The target was 2-amino-4-hydroxy-6-hydroxymethyldihydropteridine pyrophosphokinase, an enzyme of folate biosynthesis, from an unclassified member of Candidatus Omnitrophota. The site consisted mainly of one helix, the strand that follows it and their flanking loops, and the binder was a helical minibinder of 63 residues.

Target sequence: MVTCYIGIGSNLGDRRKNITLAIDKINQLQDSRVTKISSIIETEPQGGPLQGKFLNACLEVQTELAARELLKNLQNIESELGRVRTVKYGPRTIDLDILLFNNEEIKDEDLTVPHPKMLEREFVLTPLKEIAPAQVLNLLNADNQKN

Starting binder sequence: MSPEERRAVESILRAFELLIANGNENARELLEDFLEELKENFPPSVVAAYQQGYEEMERDLAQ

The two are predicted to dock like this:
């Protein structure tokens, strides 16, 4: 079992229900379990003035999946939830991002861990800081302080 | 409510049981909102069954 942190966001449709369904879908993955969720915060969209407000949270997940396998499963969950919602009640969006995957550094063409924008986004850092253990937070601060 | 929807709600209850057992109040609040929406969309007998499951979970956690 590896501990990882997943950012979750929704800005369309029934945003809290989308988050609930995403947690359920992650928990249905073989060898994976959601073990913590942060407070759900509401944030303004950063990319444009005409988008709805985001709900953002962070999940702690224990998994035996490799990071690339987890990414593929998260992408499938995003597609499944978006496709179903779009057909029936208009667009609904869920975003699932791998923020940290144990102590691993991964730099593949389609996967970068730790997430490259994590330290720049308050809607990621705030919920992450709420649930991450002190050792994880200290590592992030040590990196900022520079050796 | 279809048999698949019933199984989905049961899956959600099971997923949140662990979170609530660990004292995660955010999970409890999210589940309670989901159950309230369930009342509006499903027959009372189905809603009662899921509320009973939630209450049983709460009793188990209080011990």
């Amino acid at each position: 079992m590896v501990t990882c942190y997943i950012g979750i966001g929704s800005n369309l449709g029934d945003r809290r229900k989308n988050i609930t369904l995403a947690i359920d879908k992650i928990n249905q993955l073989q060898d994976s379990r959601v073990t913590k969720i942060s407070s759900i915060i509401e944030t303004e969209p950063q990319g444009g003035p005409l988008q709805g407000k985001f709900l953002n949270a962070c999940l702690e997940v224990q998994t035996e999946l490799a990071a690339r396998e987890l990414l593929k499963n998260l992408q499938n969950i995003e597609s499944e939830l978006g496709r179903v919602r779009t057909v029936k009640y208009g667009p609904r969006t869920i975003d699932l991002d791998i923020l940290l995957f144990n102590n691993e550094e991964i730099k593949d063409e389609d996967l970068t861990v730790p997430h490259p924008k994590m330290l720049e986004r308050e809607f990621v850092l705030t919920p992450l800081k709420e649930i991450a253990p002190a050792q994880v937070l200290n590592l992030l601060n040590a990196d900022n302080q520079k050796n | 409510m279809s048999p698949e929807e019933r199984r989905a709600v049961e899956s959600i209850l099971r997923a949140f049981e662990l979170l609530i057992a660990n004292g995660n109040e955010n999970a409890r609040e999210l589940l309670e909102d989901f159950l309230e929406e369930l009342k509006e969309n499903f027959p009372p007998s189905v809603v009662a069954a899921y509320q009973q499951g939630y209450e049983e979970m709460e009793r188990d956690l209080a011990q």

The target's helix presented Arg16 and Lys17 at one end, near Asp14, then Thr20, Leu21 and Ile23, and then the polar Asp24, Asn27 and Gln28. The strand ran from Arg33 to Ile37 and led into a loop bearing Ser38, Ser39 and Ile40. The binder met this surface with its first two helices and the loop between them.

All structures and binding outcomes here were predicted by a model, and none was measured experimentally. Each candidate was compared with its parent, the best design up to that point.

The first candidate changed serine 11 to glutamate in the binder's first helix, where the serine hydrogen-bonded to the target's Asp24 and Gln28. The predicted effect was strongly negative, and the binder could no longer be placed reliably. A longer, negatively charged side chain probably sat poorly beside the acidic Asp24.

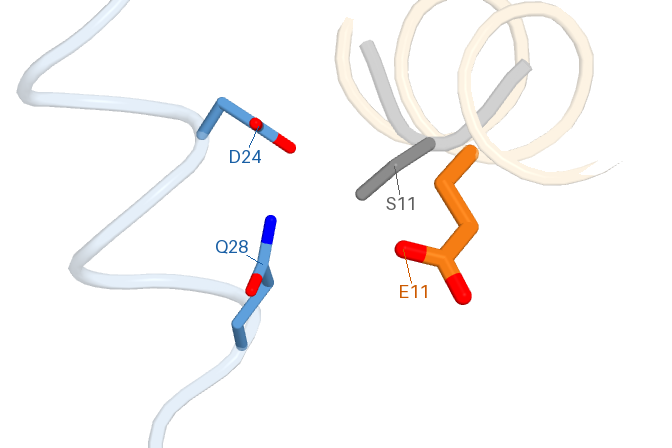
Serine 11 to glutamate, overlaid on the parent's pose, with the old side chain in gray, the new one in orange and the target's Asp24 and Gln28 in blue. In every panel, a dashed line is a polar contact in that particular model; some don't hold up in repeat predictions, and the text doesn't count them.

In the binder's loop, Asn24 made a hydrogen bond to the backbone of the target's Ile37. Mutating asparagine 24 to leucine gave a far poorer predicted binder, with no dependable model of the complex. Leucine is close to asparagine in size but has no polar group, so the loss of that bond was the likely cause.

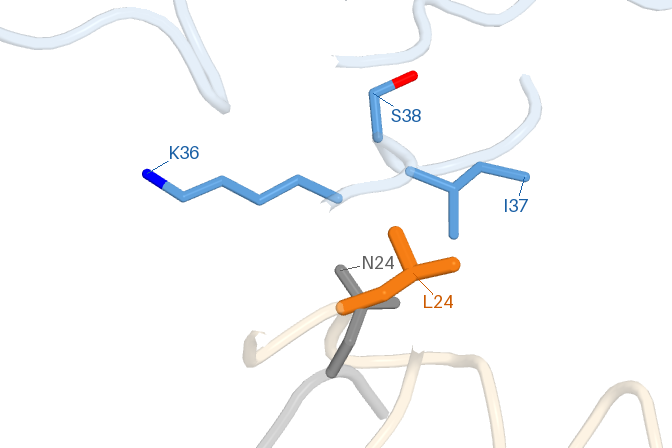
Asparagine 24 to leucine, superimposed on the parent's pose beside the target's Lys36, Ile37 and Ser38.

Leucine 19 to serine altered a first-helix residue that lay against Val34, Thr35 and Lys36 of the target's strand. This candidate scored far below the parent, and its position on the target was uncertain. Small, polar serine presumably could not cover the surface that leucine had buried.

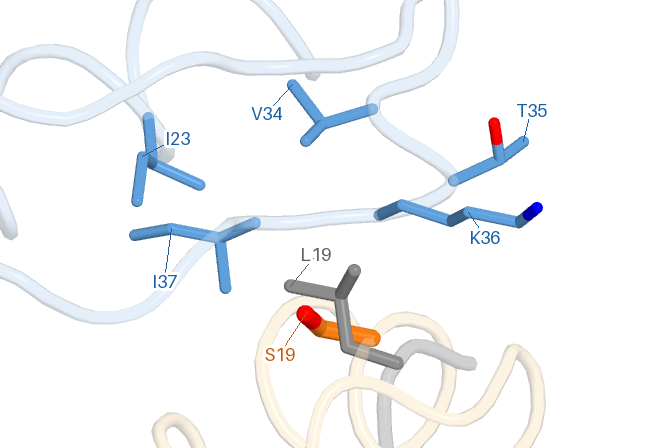
Leucine 19 to serine, placed in the parent's pose, with the target's Ile23 and Val34 through Ile37.

Asparagine 24 to phenylalanine returned to the loop residue bonded to the target's Ile37 backbone. The mutation was predicted to be severely damaging, and no trustworthy arrangement of the two chains emerged. A phenyl ring offers plenty of nonpolar surface, but that apparently could not stand in for an amide's hydrogen bond.

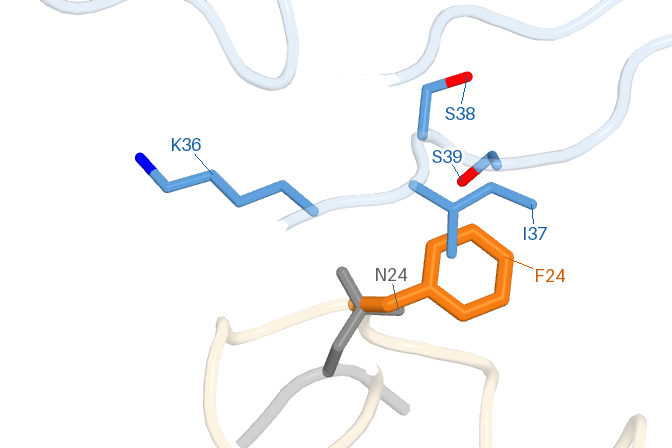
Asparagine 24 to phenylalanine, overlaid on the parent's pose near the target's Lys36, Ile37, Ser38 and Ser39.

Another candidate changed leucine 19 to aspartate, again at the contact with the target's Val34, Thr35 and Lys36. It was a much poorer predicted binder and could not be positioned with confidence. Burying a carboxylate means stripping away its water, a cost that probably added to the loss of leucine's packing.

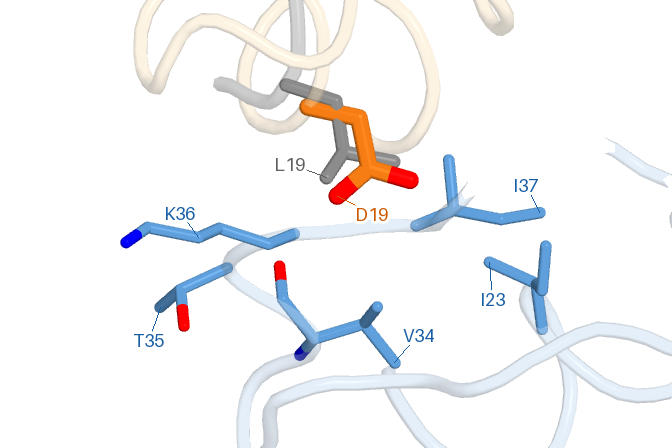
Leucine 19 to aspartate, set in the parent's pose against the target's Ile23 and Val34 through Ile37.

With the starting design still the parent, leucine 18 to proline replaced a first-helix residue that rested on the target's Arg33. The predicted effect was strongly positive, and this candidate became the parent. Pro18 only grazed the target's Val34, while in the second helix the binder's Glu29 gained a salt bridge to the target's Arg16. Proline's own contacts did not explain the gain. It restricts the backbone and usually disturbs a helix, so it may have adjusted the binder's shape in a way that suited this site.

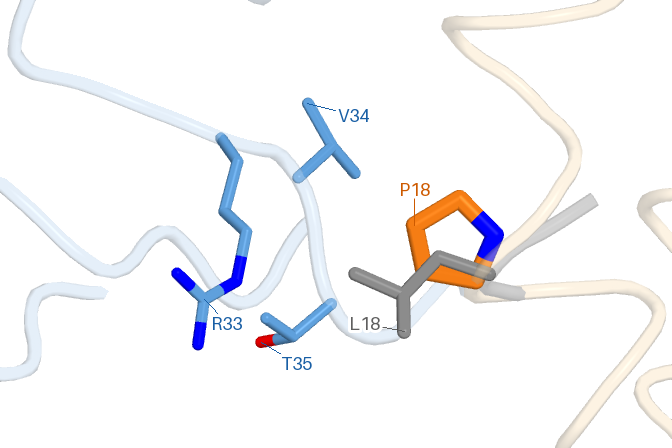
Leucine 18 to proline, with the target's Arg33, Val34 and Thr35.

Glutamate 29 to glutamine then removed the charge from the binder's side of that new salt bridge to Arg16. The mutation was predicted to be tolerated, scoring about level with the parent, which was retained. Gln29 kept only a marginal contact with the arginine. The bridge therefore seemed dispensable and was unlikely to account for the proline's benefit.

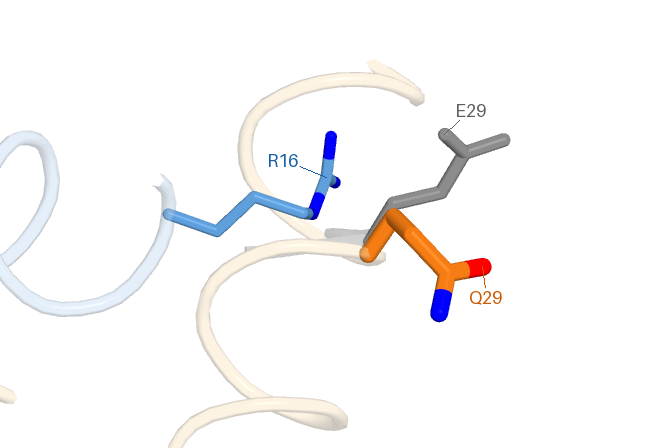
Glutamate 29 to glutamine, beside the target's Arg16.

Asparagine 24 to glutamate put an acid in place of the amide that bonded to the backbone of the target's Ile37. The candidate scored below the parent. Glu24 just brushed the target's Lys36 and Ile37, and the hydrogen bond was gone. Polarity alone seemed insufficient, perhaps because glutamate is longer and its charged side chain cannot donate a hydrogen bond.

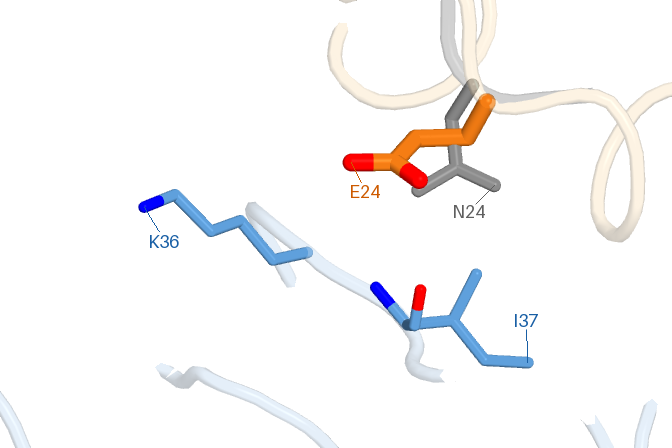
Asparagine 24 to glutamate, with the target's Lys36 and Ile37.

From the binder's first helix, Phe16 pressed against Thr20 and Ile23 of the target's helix. Changing phenylalanine 16 to isoleucine had a large negative predicted effect and left the binding geometry unresolved. Isoleucine is also hydrophobic, but it probably lacked the reach and broad face of the ring.

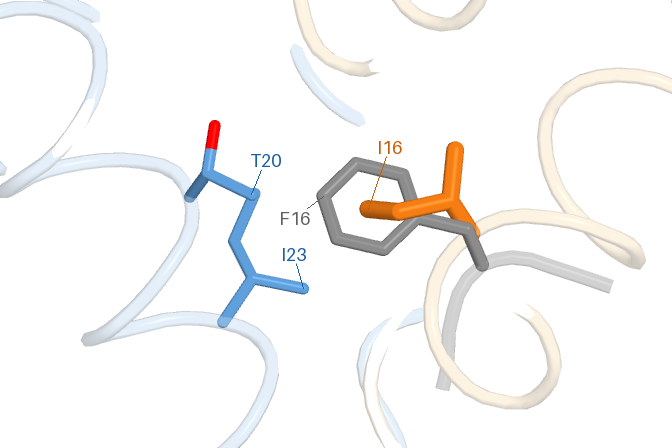
Phenylalanine 16 to isoleucine, near the target's Thr20 and Ile23.

Asparagine 26 to isoleucine changed a second-helix residue that touched the target's Ser38 and hydrogen-bonded to its backbone. The result was a far poorer predicted binder. Ile26 lay against the target's Ile37, Ser39 and Ile40, but the bond was lost. As at binder position 24, a nonpolar side chain appeared to be a poor exchange for an amide paired with the target's backbone.

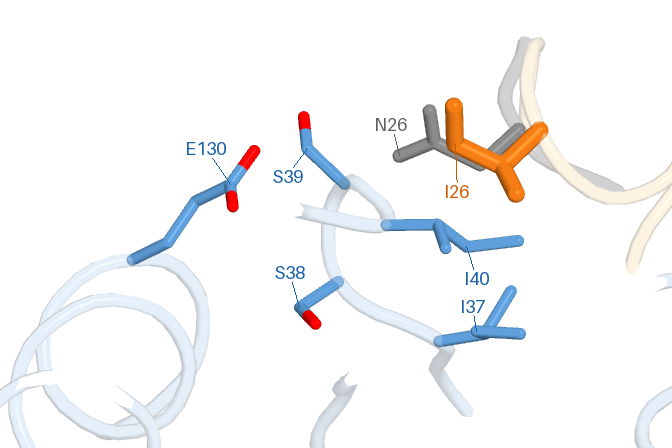
Asparagine 26 to isoleucine, with the target's Ile37 through Ile40 and Glu130.

Serine 11 to glutamate was next made in the Pro18 parent, where the serine still bonded to the target's Asp24 and Gln28. This candidate scored far below the parent. Glu11 kept a hydrogen bond to Gln28, and the binder's Ala15 gained a backbone hydrogen bond with the target's Asn27. However, the new carboxylate sat close to Asp24, and repulsion between the two acids probably outweighed those bonds.

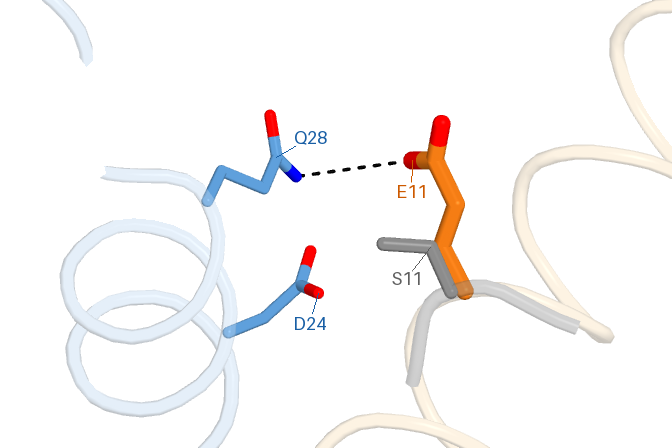
Serine 11 to glutamate, beside the target's Asp24 and Gln28.

Leucine 19 to alanine left a methyl group where the binder had met the target's Val34, Thr35 and Lys36. It was predicted to be highly damaging, with no reliable placement of the binder. Alanine is nonpolar and favors helices, which suggested that serine and aspartate had suffered here at least partly from lost nonpolar bulk.

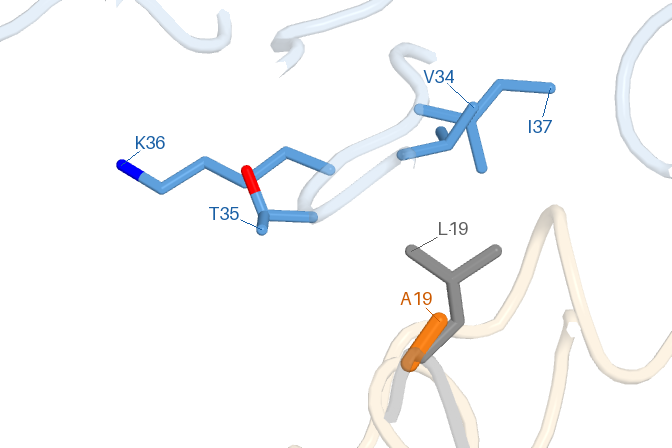
Leucine 19 to alanine, superimposed on the parent's pose along the target's Val34 through Ile37.

In the binder's second helix, Asp33 lay against the target's Arg16 and formed a salt bridge with it. For aspartate 33 to tyrosine, the predicted effect was negative. Tyr33 touched Arg16 and the target's Asp14, hydrogen-bonding to the latter, and the binder's Asn26 gained a bond to the target's Ile37 backbone and a contact with Ser39. Yet Arg16 lost its salt bridges to both Asp33 and Glu29. Since the Glu29 bridge alone had seemed expendable, the likely cost was losing the Asp33 bridge, or both together.

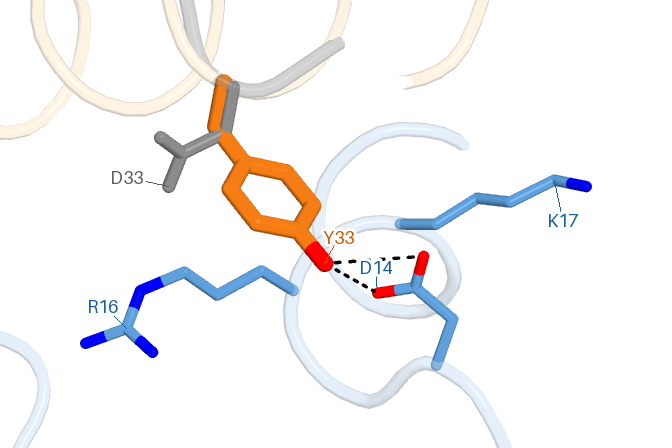
Aspartate 33 to tyrosine, with the target's Asp14, Arg16 and Lys17.

Leucine 19 to methionine placed an unbranched side chain at the contact with the target's Val34, Thr35 and Lys36. This was a better predicted binder and became the parent, carrying both Pro18 and Met19. Methionine kept leucine's contacts and also reached the target's Ile23 and Ile37. Its length and flexibility probably let it fill nonpolar space between the helix and the strand, which the shorter replacements could not do.

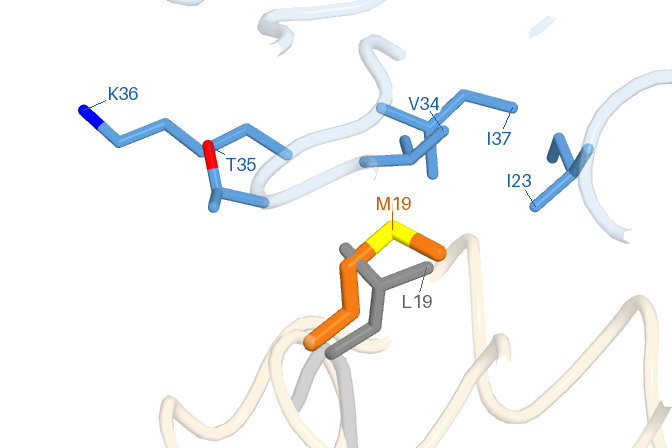
Leucine 19 to methionine, among the target's Ile23 and Val34 through Ile37.

The binder's Glu37, in the second helix, lay near the like-charged Asp14 of the target while touching the target's Lys17 and forming a salt bridge with it. Glutamate 37 to lysine scored far below the parent, and the modelled complex became unreliable. Reversing the charge might have suited Asp14, but it probably turned attraction to Lys17 into repulsion, with the target's Arg16 also nearby.

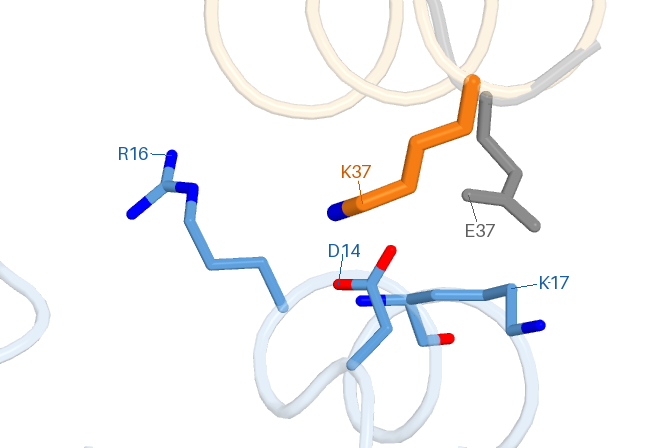
Glutamate 37 to lysine, overlaid on the parent's pose near the target's Asp14, Arg16 and Lys17.

Asparagine 24 to leucine recurred in the Met19 parent, whose loop still bonded to the target's Ile37 backbone. The predicted effect was strongly negative, and the binder had no well-defined placement. Better packing at binder position 19 apparently had not made this hydrogen bond optional.

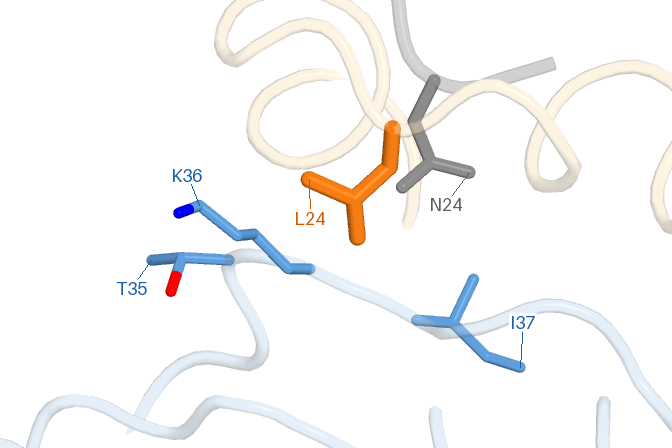
Asparagine 24 to leucine, set in the parent's pose with the target's Thr35, Lys36 and Ile37.

Alanine 15 to tyrosine changed a first-helix residue that sat against the target's Asn27. The mutation was predicted to be very damaging and yielded no credible docked arrangement. The two helices probably approached too closely here to admit a large ring.

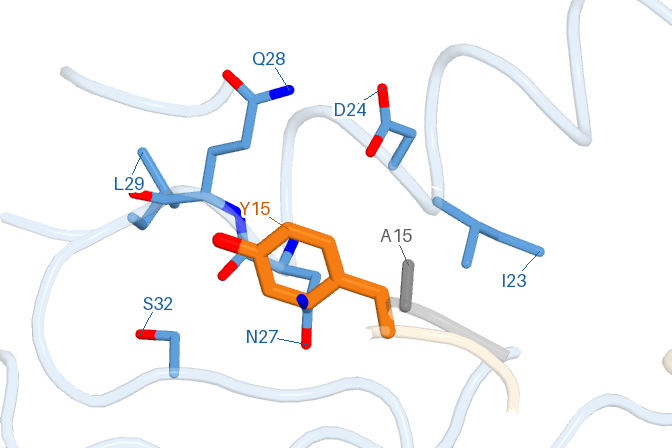
Alanine 15 to tyrosine, superimposed on the parent's pose, with target residues including Ile23, Asp24, Asn27 and Gln28.

One turn earlier in that helix, Ile12 contacted the target's Asp24. Isoleucine 12 to valine produced a much poorer predicted binder. Val12 still touched Asp24, and the binder's Ala15 and Leu30 gained contacts with the target's Asp24 and Thr20, respectively. The binder's Phe34, however, lost its contacts with the target's Lys17 and Leu21. Removing a single carbon may have shifted how both binder helices were seated.

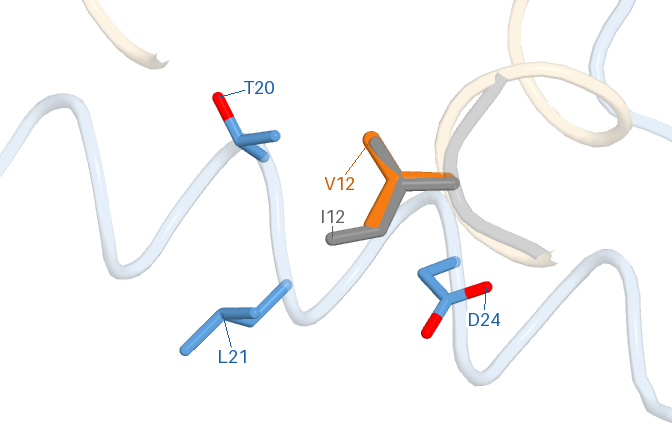
Isoleucine 12 to valine, with the target's Thr20, Leu21 and Asp24.

Phenylalanine 16 to leucine replaced the ring that lay on the target's Thr20 and Ile23. The candidate scored far below the parent. Leu16 retained only Thr20, and contacts changed along the first helix. The binder's Ile12 moved from the target's Asp24 to Lys17, and its Ala15 from the target's Asn27 to Ile23. The binder's Arg14 gained a salt bridge to Asp24, while its Ser11 lost the bond to the target's Gln28. Together with the isoleucine result, this suggested that the ring helped hold the helix in register.

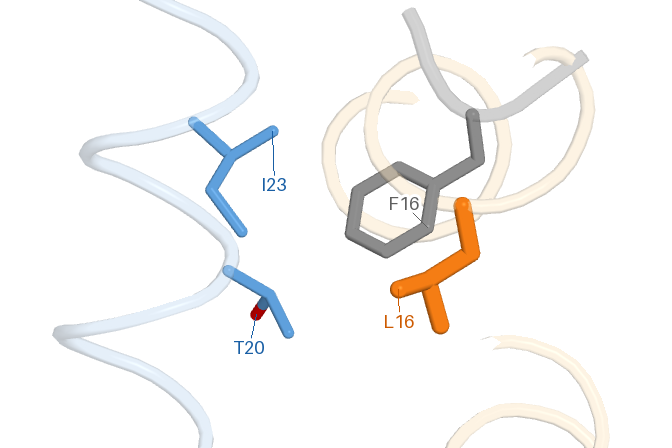
Phenylalanine 16 to leucine, beside the target's Thr20 and Ile23.

The best design overall combined leucine 18 to proline with leucine 19 to methionine. It was a far better predicted binder than the start, and its interface was modelled with confidence.

Final binder sequence: MSPEERRAVESILRAFEPMIANGNENARELLEDFLEELKENFPPSVVAAYQQGYEEMERDLAQ

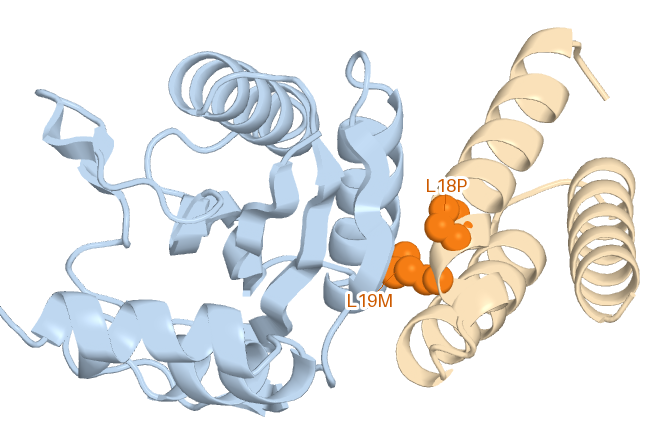
The whole final complex, with the target in pale blue, the binder in pale orange and the mutated side chains, Pro18 and Met19, as orange spheres.

Against this target, the predictions favored a closely fitted nonpolar center. In the binder, that meant a long, flexible Met19 spanning the target's Ile23 and strand, an aromatic Phe16 over Thr20 and Ile23, isoleucine at position 12 and a small residue at position 15. The binder's Leu30 and Phe34 added packing, although neither was mutated. Proline was favored over leucine at position 18, possibly for its effect on backbone shape.

Around that center, the predictions favored specific polar partners on the binder: a small, neutral Ser11 for the target's Asp24 and Gln28, asparagines at positions 24 and 26 for the target's backbone at Ile37 and Ser38, and acids at positions 33 and 37 for the target's Arg16 and Lys17. The charge at binder position 29 appeared optional. The changes they disfavored were an acid facing Asp24, a positive charge facing Lys17, a large ring at position 15, smaller side chains at positions 12, 16 or 19, and giving up a hydrogen bond to the target's backbone for more nonpolar surface.